The target was the bacterial flavoprotein WrbA.

Target sequence: MRILVVVASNTGRTLRIAEELAEGAASEGAEVVLASADEATNDDLLEADAIVLGSGVHMGGVESPMRAFMERASPLWLEGRLRGRLGAAFVTAGLGGRGGAELALVSLLANLAEHGCLLVPMHNRLHGFREGGSHWGPVAWTNPRAGVAGPTPDHLEAARSHGRWIAQCCERWLRGVDAGGANQESDRSR

Starting binder sequence: GSATLYRTPSELLYIKFSNGRRRFIPFEDIAAVRSLSGFEAEDVEVTDREVTVTLRDRIVVLEIAR

This is the structural model for those sequences.
């Protein structure tokens, strides 16, 4: 199985979360491609069984490279090319970014839902959920003025746990598609 | 493309390409992963079945775990 992680990261904080999520997924047997939103392509999307979008929160929303990437993928929406893939999201926010982080996170999930992706949230039994998660996905709150300059170990653990969970869900989903055989083959083989 | 190779705490091959793209690939041969960690490769090619690493003095081919 292949998992694509697309990240928009101005300060490297979101990239650090993306790396931990990717390690978690790959530890479950996934091949992970991690690319910046500036570099990720529609072919990267088409090759992925699961798509993970991660962004820093800026001015109440996702960073502009992530917005641009989502817009570049609109031809795939027109043709329904991403239907039935798994989707997940994460964000980082600093300097009192409360209120904007969940909005940005949900906007990423809404875009994946537009494509017909099956969303993978965080359940409350995931390791690190309480400190580094939300039910929507990992949320890393950083505040350099309060001594939290980057992701904490708890934020990294939540991301790694979510990465493992995405890969486990993806494996179960792909087994279900294979067991269903001809009914799903045409959508998967594209 | 040229890349730097790392070993993660989970014994994965982490490939950081010069263009900023990154791959995390599980392998069965952990000793081979360890032997590549910390090297700068002149070229890395990733296919569905294998990773080919071109170092200054040798070429290493790793089969991708299923």
């Amino acid at each position: 199985m292949r998992i694509l992680v697309v990240v928009a990261s101005n300060t490297g904080r979101t990239l650090r979360i993306a790396e931990e999520l990717a390690e978690g997924a790959a530890s479950e047997g996934a091949e992970v491609v991690l690319a910046s939103a500036d570099e990720a392509t529609n072919d990267d999307l088409l090759e992925a069984d699961a798509i993970v979008l991660g962004s820093g929160v800026h001015m109440g929303g996702v960073e502009s490279p992530m917005r641009a990437f989502m817009e570049r993928a609109s031809p795939l929406w027109l043709e329904g090319r991403l239907r039935g893939r798994l989707g997940a999201a994460f964000v980082t926010a600093g300097l009192g970014g409360r209120g904007g982080a969940e909005l940005a996170l949900v906007s990423l999930l809404a875009n994946l839902a537009e494509h017909g992706c099956l969303l993978v949230p965080m359940h409350n039994r995931l390791h690190g959920f309480r400190e580094g998660g939300s039910h929507w996905g990992p949320v890393a709150w950083t505040n350099p003025r309060a001594g939290v300059a980057g992701p904490t170990p708890d934020h990294l653990e939540a991301a790694r746990s979510h990465g493992r969970w995405i890969a486990q869900c993806c494996e179960r989903w792909l087994r279900g598609v294979d067991a269903g055989g001809a009914n799903q083959e045409s959508d998967r083989s594209r | 493309g040229s890349a730097t190779l790392y070993r993660t705490p989970s014994e994965l091959l982490y490939i950081k390409f010069s263009n900023g793209r990154r791959r995390f690939i599980p392998f069965e041969d952990i000793a081979a992963v360890r032997s590549l960690s910390g090297f700068e490769a002149e070229d890395v090619e990733v296919t569905d079945r294998e990773v080919t690493v071109t170092l200054r003095d040798r070429i290493v081919v790793l089969e991708i775990a299923r």

All structures and binding effects described here were predicted by computation, and none was measured in an experiment.

The first design carried Arg23Met, in the binder's third strand, and its predicted binding was stronger than that of the starting sequence. Arg23 had rested against target Val33 while holding its positive charge close to target Arg2. Methionine kept the Val33 contact without the charge, so relief of repulsion was the likely benefit. Elsewhere, binder Arg21 gained contact with Val33, while the salt bridges from binder Arg22 to target Glu19 and from binder Asp48 to target Arg2 disappeared. This design became the baseline.

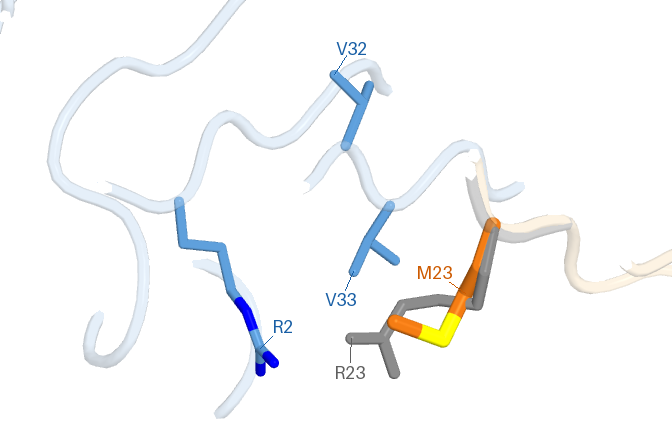
Arg23Met is shown near target Arg2, Val32 and Val33, with the old side chain in gray, the new one in orange and target residues in blue. Dashes in these pictures mark polar contacts in a single prediction; the text counts only contacts that most of the models share.

Arg22Glu, one position earlier in the same strand, made predicted binding much weaker. Arg22 had lain against target Leu15 and Leu34 and shared a backbone hydrogen bond with Leu34. Glutamate preserved the Leu34 interactions, but it lost Leu15 and put a negative charge beside target Glu19. Binder Thr8 and Ser10 also lost part of their hold on target Glu23. A shorter side chain and repulsion from the acidic helix probably both contributed, and Arg22 was kept.

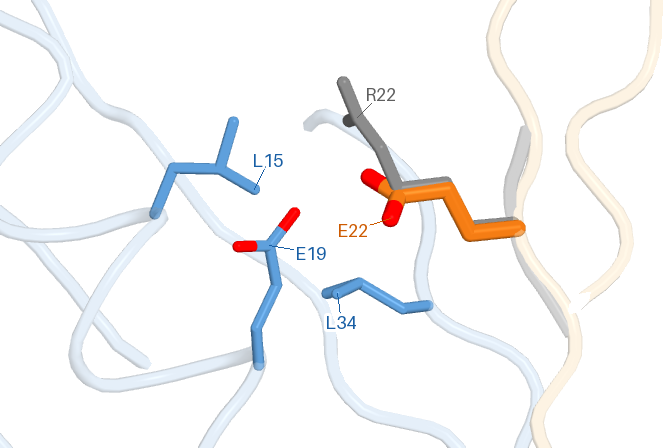
Arg22Glu is shown with target Leu15, Glu19 and Leu34.

With Met23Phe, the design was inferior to the baseline by the score. Both side chains made contact with target Val33, so the contacts offered no clear explanation. A flexible methionine may have fitted this spot on the target strand more easily than a rigid ring. Met23 stayed.

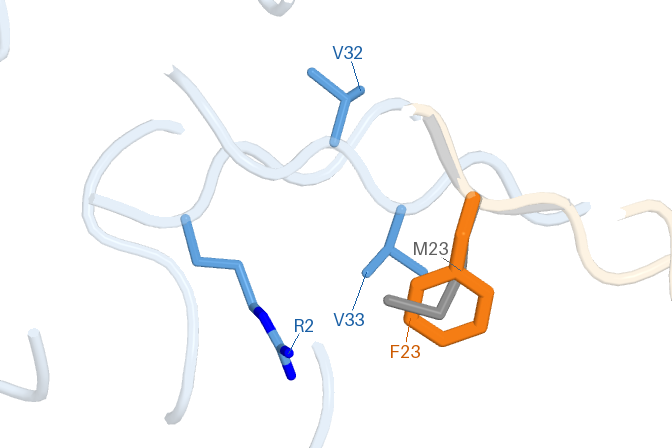
Met23Phe is shown beside target Arg2, Val32 and Val33.

Ser10His, in the loop between the binder's first two strands, gave weaker predicted binding. Like serine, histidine sat against target Glu23 and made both backbone and side-chain hydrogen bonds to it. No lost interaction accounted for the result, although the larger residue may have been harder to accommodate in the turn. The baseline retained serine.

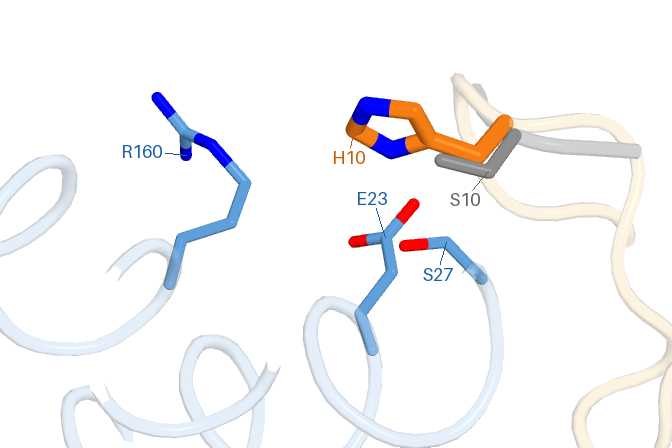
Ser10His is shown with target Glu23, Ser27 and Arg160.

The next design tried Ile25Tyr in the third strand and was far inferior by the score. Ile25 had only grazed target Glu31, whereas tyrosine pressed against it. That extra contact did not explain the decline. One possibility was that the bulky ring crowded the strand edge or shielded the glutamate from water. The substitution was dropped.

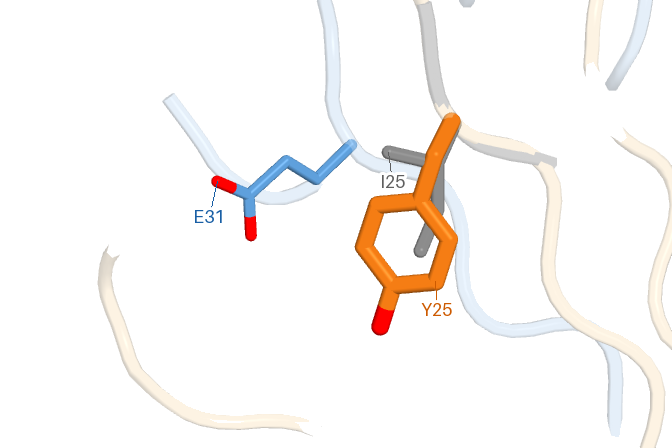
Ile25Tyr is shown next to target Glu31.

Phe27Val, in the loop after the third strand, strengthened predicted binding. Neither residue made a consistent contact with the target, so any benefit was presumably indirect, perhaps through the shape of the loop or the positioning of the preceding strand. The baseline now carried both Met23 and Val27.

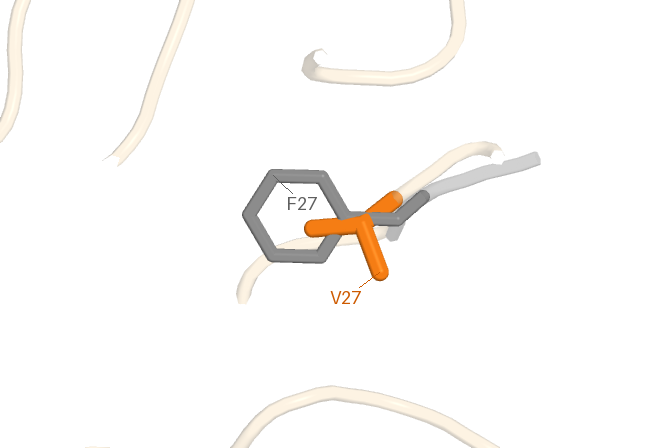
Phe27Val is shown with no target residue close enough to be drawn.

Predicted binding was weaker with Phe39Glu, in the fourth strand, than in this new baseline. Position 39 had no lasting contact with the target before or after the change. Exchanging an aromatic side chain for a charged one might have disturbed the binder's own packing, but the interface gave no evidence either way. Phe39 remained.

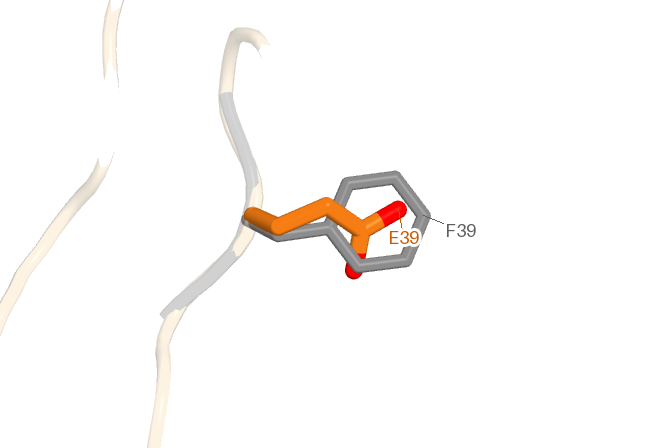
Phe39Glu is shown on the binder, with no target residue within drawing range.

Phe24Tyr added a hydroxyl to a ring on the third strand, and the design was inferior by the score. Phe24 had nestled among Glu19, Ala22 and Glu23 of the target helix and Val32 and Leu34 of the target strand, with a backbone hydrogen bond to Val32. Tyrosine kept that bond, but its packing shrank to Ala22 and Leu34. Binder Thr8 also lost its packing against Glu23, Ser10 its backbone hydrogen bond to Glu23, and Leu12 its contact with target Ser27. The hydroxyl seemed to fit poorly between helix and strand, shifting neighboring contacts as well, and it was not carried forward.

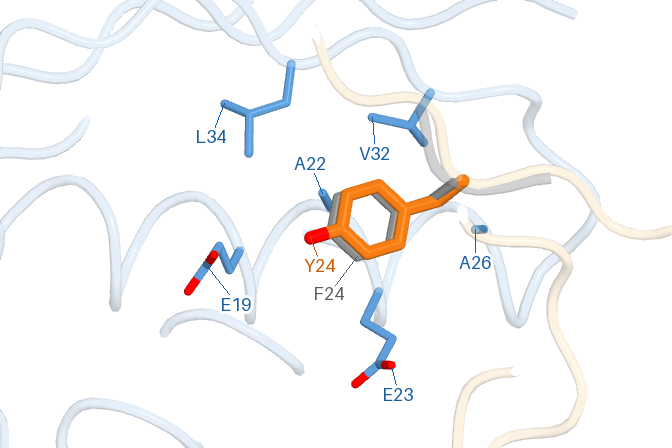
Phe24Tyr is shown among target Glu19, Ala22, Glu23, Ala26, Val32 and Leu34.

Pro9Asp, in the turn between the first two strands, left predicted binding about the same. Proline and aspartate each only brushed target Glu23. The new negative charge was probably too peripheral to meet much repulsion, and the baseline kept Pro9.

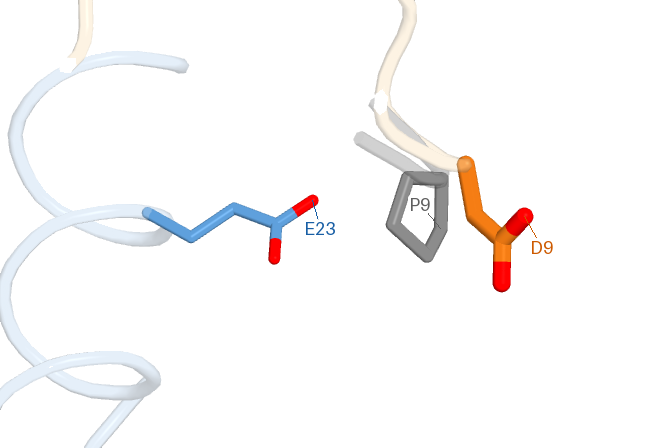
Pro9Asp is shown near target Glu23.

Back in the third strand, Arg21Val led to much weaker predicted binding. Arg21 had leaned on target Val33 and formed a salt bridge with target Asp44. Valine made only glancing contact with target Val33, Leu34, Ala35 and Glu39. The position appeared to benefit from arginine's reach and positive charge, though this substitution removed both at once and could not separate them. Arg21 was retained.

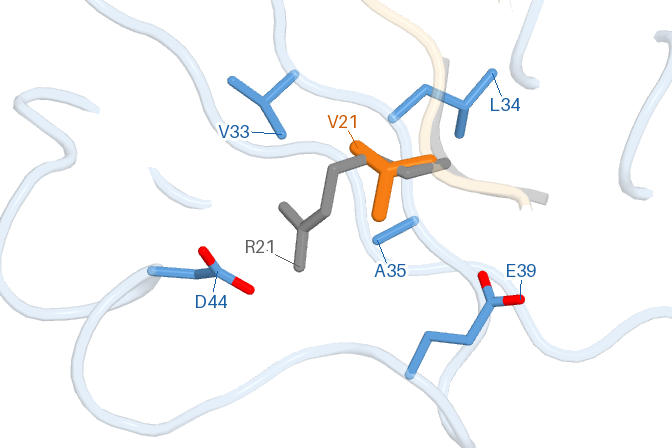
Arg21Val is shown with target Val33, Leu34, Ala35, Glu39 and Asp44.

A design with Thr54Arg, in the fifth strand, was roughly level with the baseline by the score. Neither side chain engaged the target consistently, so the added positive charge apparently found no partner there. Threonine stayed in place.

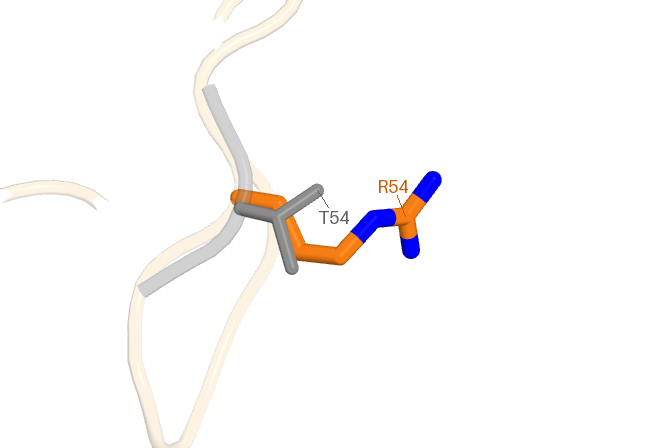
Thr54Arg is shown with no target residue near enough to appear.

Pro9Val produced essentially no change in predicted binding. Where proline had only skimmed target Glu23, valine made a backbone hydrogen bond to it, plausibly because valine has the amide hydrogen that proline lacks. The bond may have been worth little at this edge of the interface, or may have been offset by a looser turn. The baseline was unchanged.

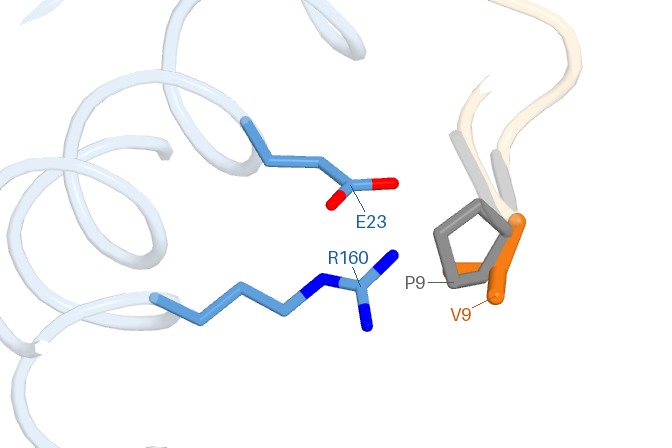
Pro9Val is shown alongside target Glu23 and Arg160.

In the first strand, Thr4Glu gave a design comparable to the baseline by the score. Position 4 had no persistent contact with the target in either form, which fitted the neutral result. The substitution was not adopted.

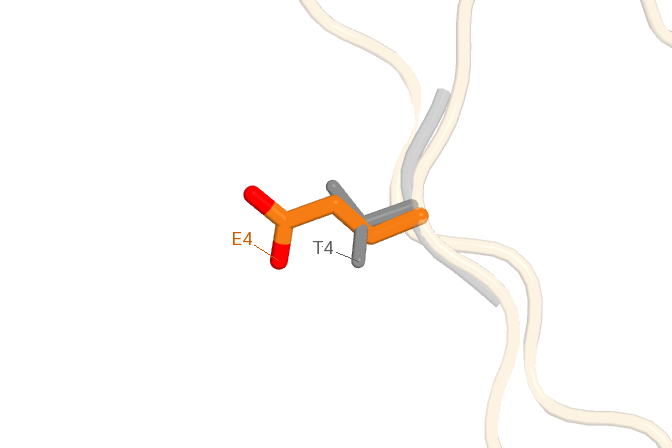
Thr4Glu is shown without target residues, as none lies close enough to be drawn.

When Phe24Ala removed the ring at position 24, predicted binding became much weaker. The backbone hydrogen bond to target Val32 survived, but all of the residue's packing against the target helix and strand vanished, and binder Thr8 no longer rested against target Glu23. Together with the tyrosine result, this suggested that backbone pairing could not make up for the loss of a well-fitted nonpolar ring. Phe24 was kept.

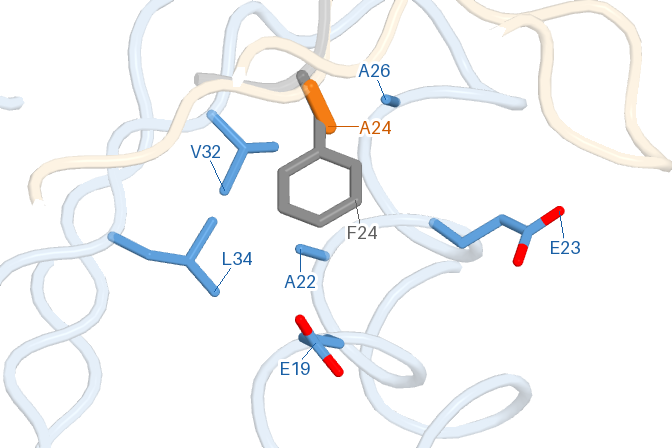
Phe24Ala is shown among target Glu19, Ala22, Glu23, Ala26, Val32 and Leu34.

Met23Arg restored the starting residue, now in the presence of Val27, and the design was far inferior by the score. Arginine still touched target Val33 and even formed a salt bridge with target Glu31. However, it again sat close to target Arg2, and binder Arg21 lost its contact with Val33. Those costs apparently outweighed the salt bridge, in agreement with the first design, so Met23 stayed.

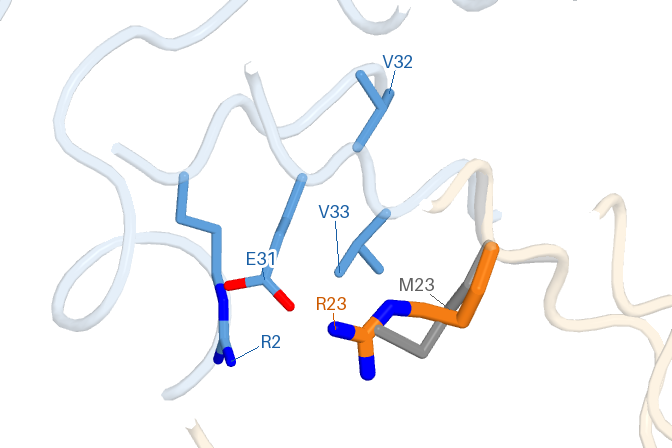
Met23Arg is shown with target Arg2, Glu31, Val32 and Val33.

The best design overall combined Arg23Met and Phe27Val. Its predicted binding was much stronger than that of the starting binder, and its interface was modelled with confidence.

Final binder sequence: GSATLYRTPSELLYIKFSNGRRMFIPVEDIAAVRSLSGFEAEDVEVTDREVTVTLRDRIVVLEIAR

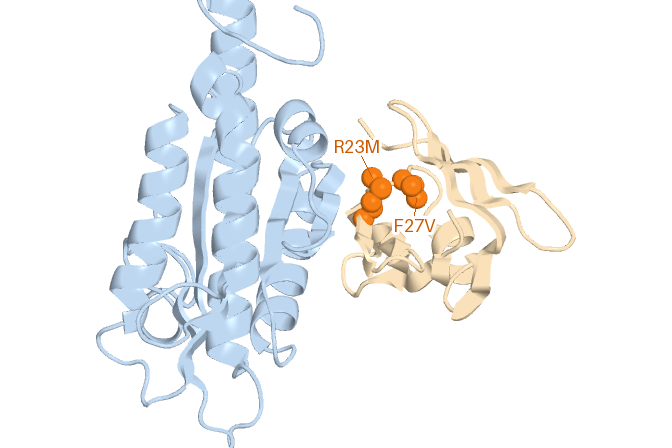
The whole final complex is shown with the target in pale blue, the binder in pale orange and the side chains that differ from the start as orange spheres.

Taken together, the predictions favored a binder whose third strand paired with the target strand, through backbone hydrogen bonds from binder positions 22 and 24 to target Leu34 and Val32, respectively. Along that binder strand, they favored arginine at 21 to reach target Asp44, arginine at 22 to lie across Leu15 and Leu34, a neutral, flexible methionine at 23 against Val33, and phenylalanine at 24 between the target's helix and strand.

Around this core, binder Thr8 and Ser10 hydrogen-bonded to target Glu23, with serine preferred over histidine at 10. Binder Tyr14 hydrogen-bonded to target Glu19, binder Leu12 covered target Glu23, Ala26 and Ser27, binder Pro26 met target Gly29 and Ala30, and binder Ile64 lay against target Glu31. Of these supporting positions, only 10 was varied. Valine was preferred over phenylalanine at binder position 27 despite making no consistent contact, while the substitutions tried at 4, 9 and 54 made little difference.

The predictions disfavored a positive charge at binder position 23 beside target Arg2, a negative charge at 22 beside target Glu19, and a short side chain at 21. They also argued against alanine or tyrosine at 24, aromatic rings at 23 or 25, and glutamate in place of Phe39.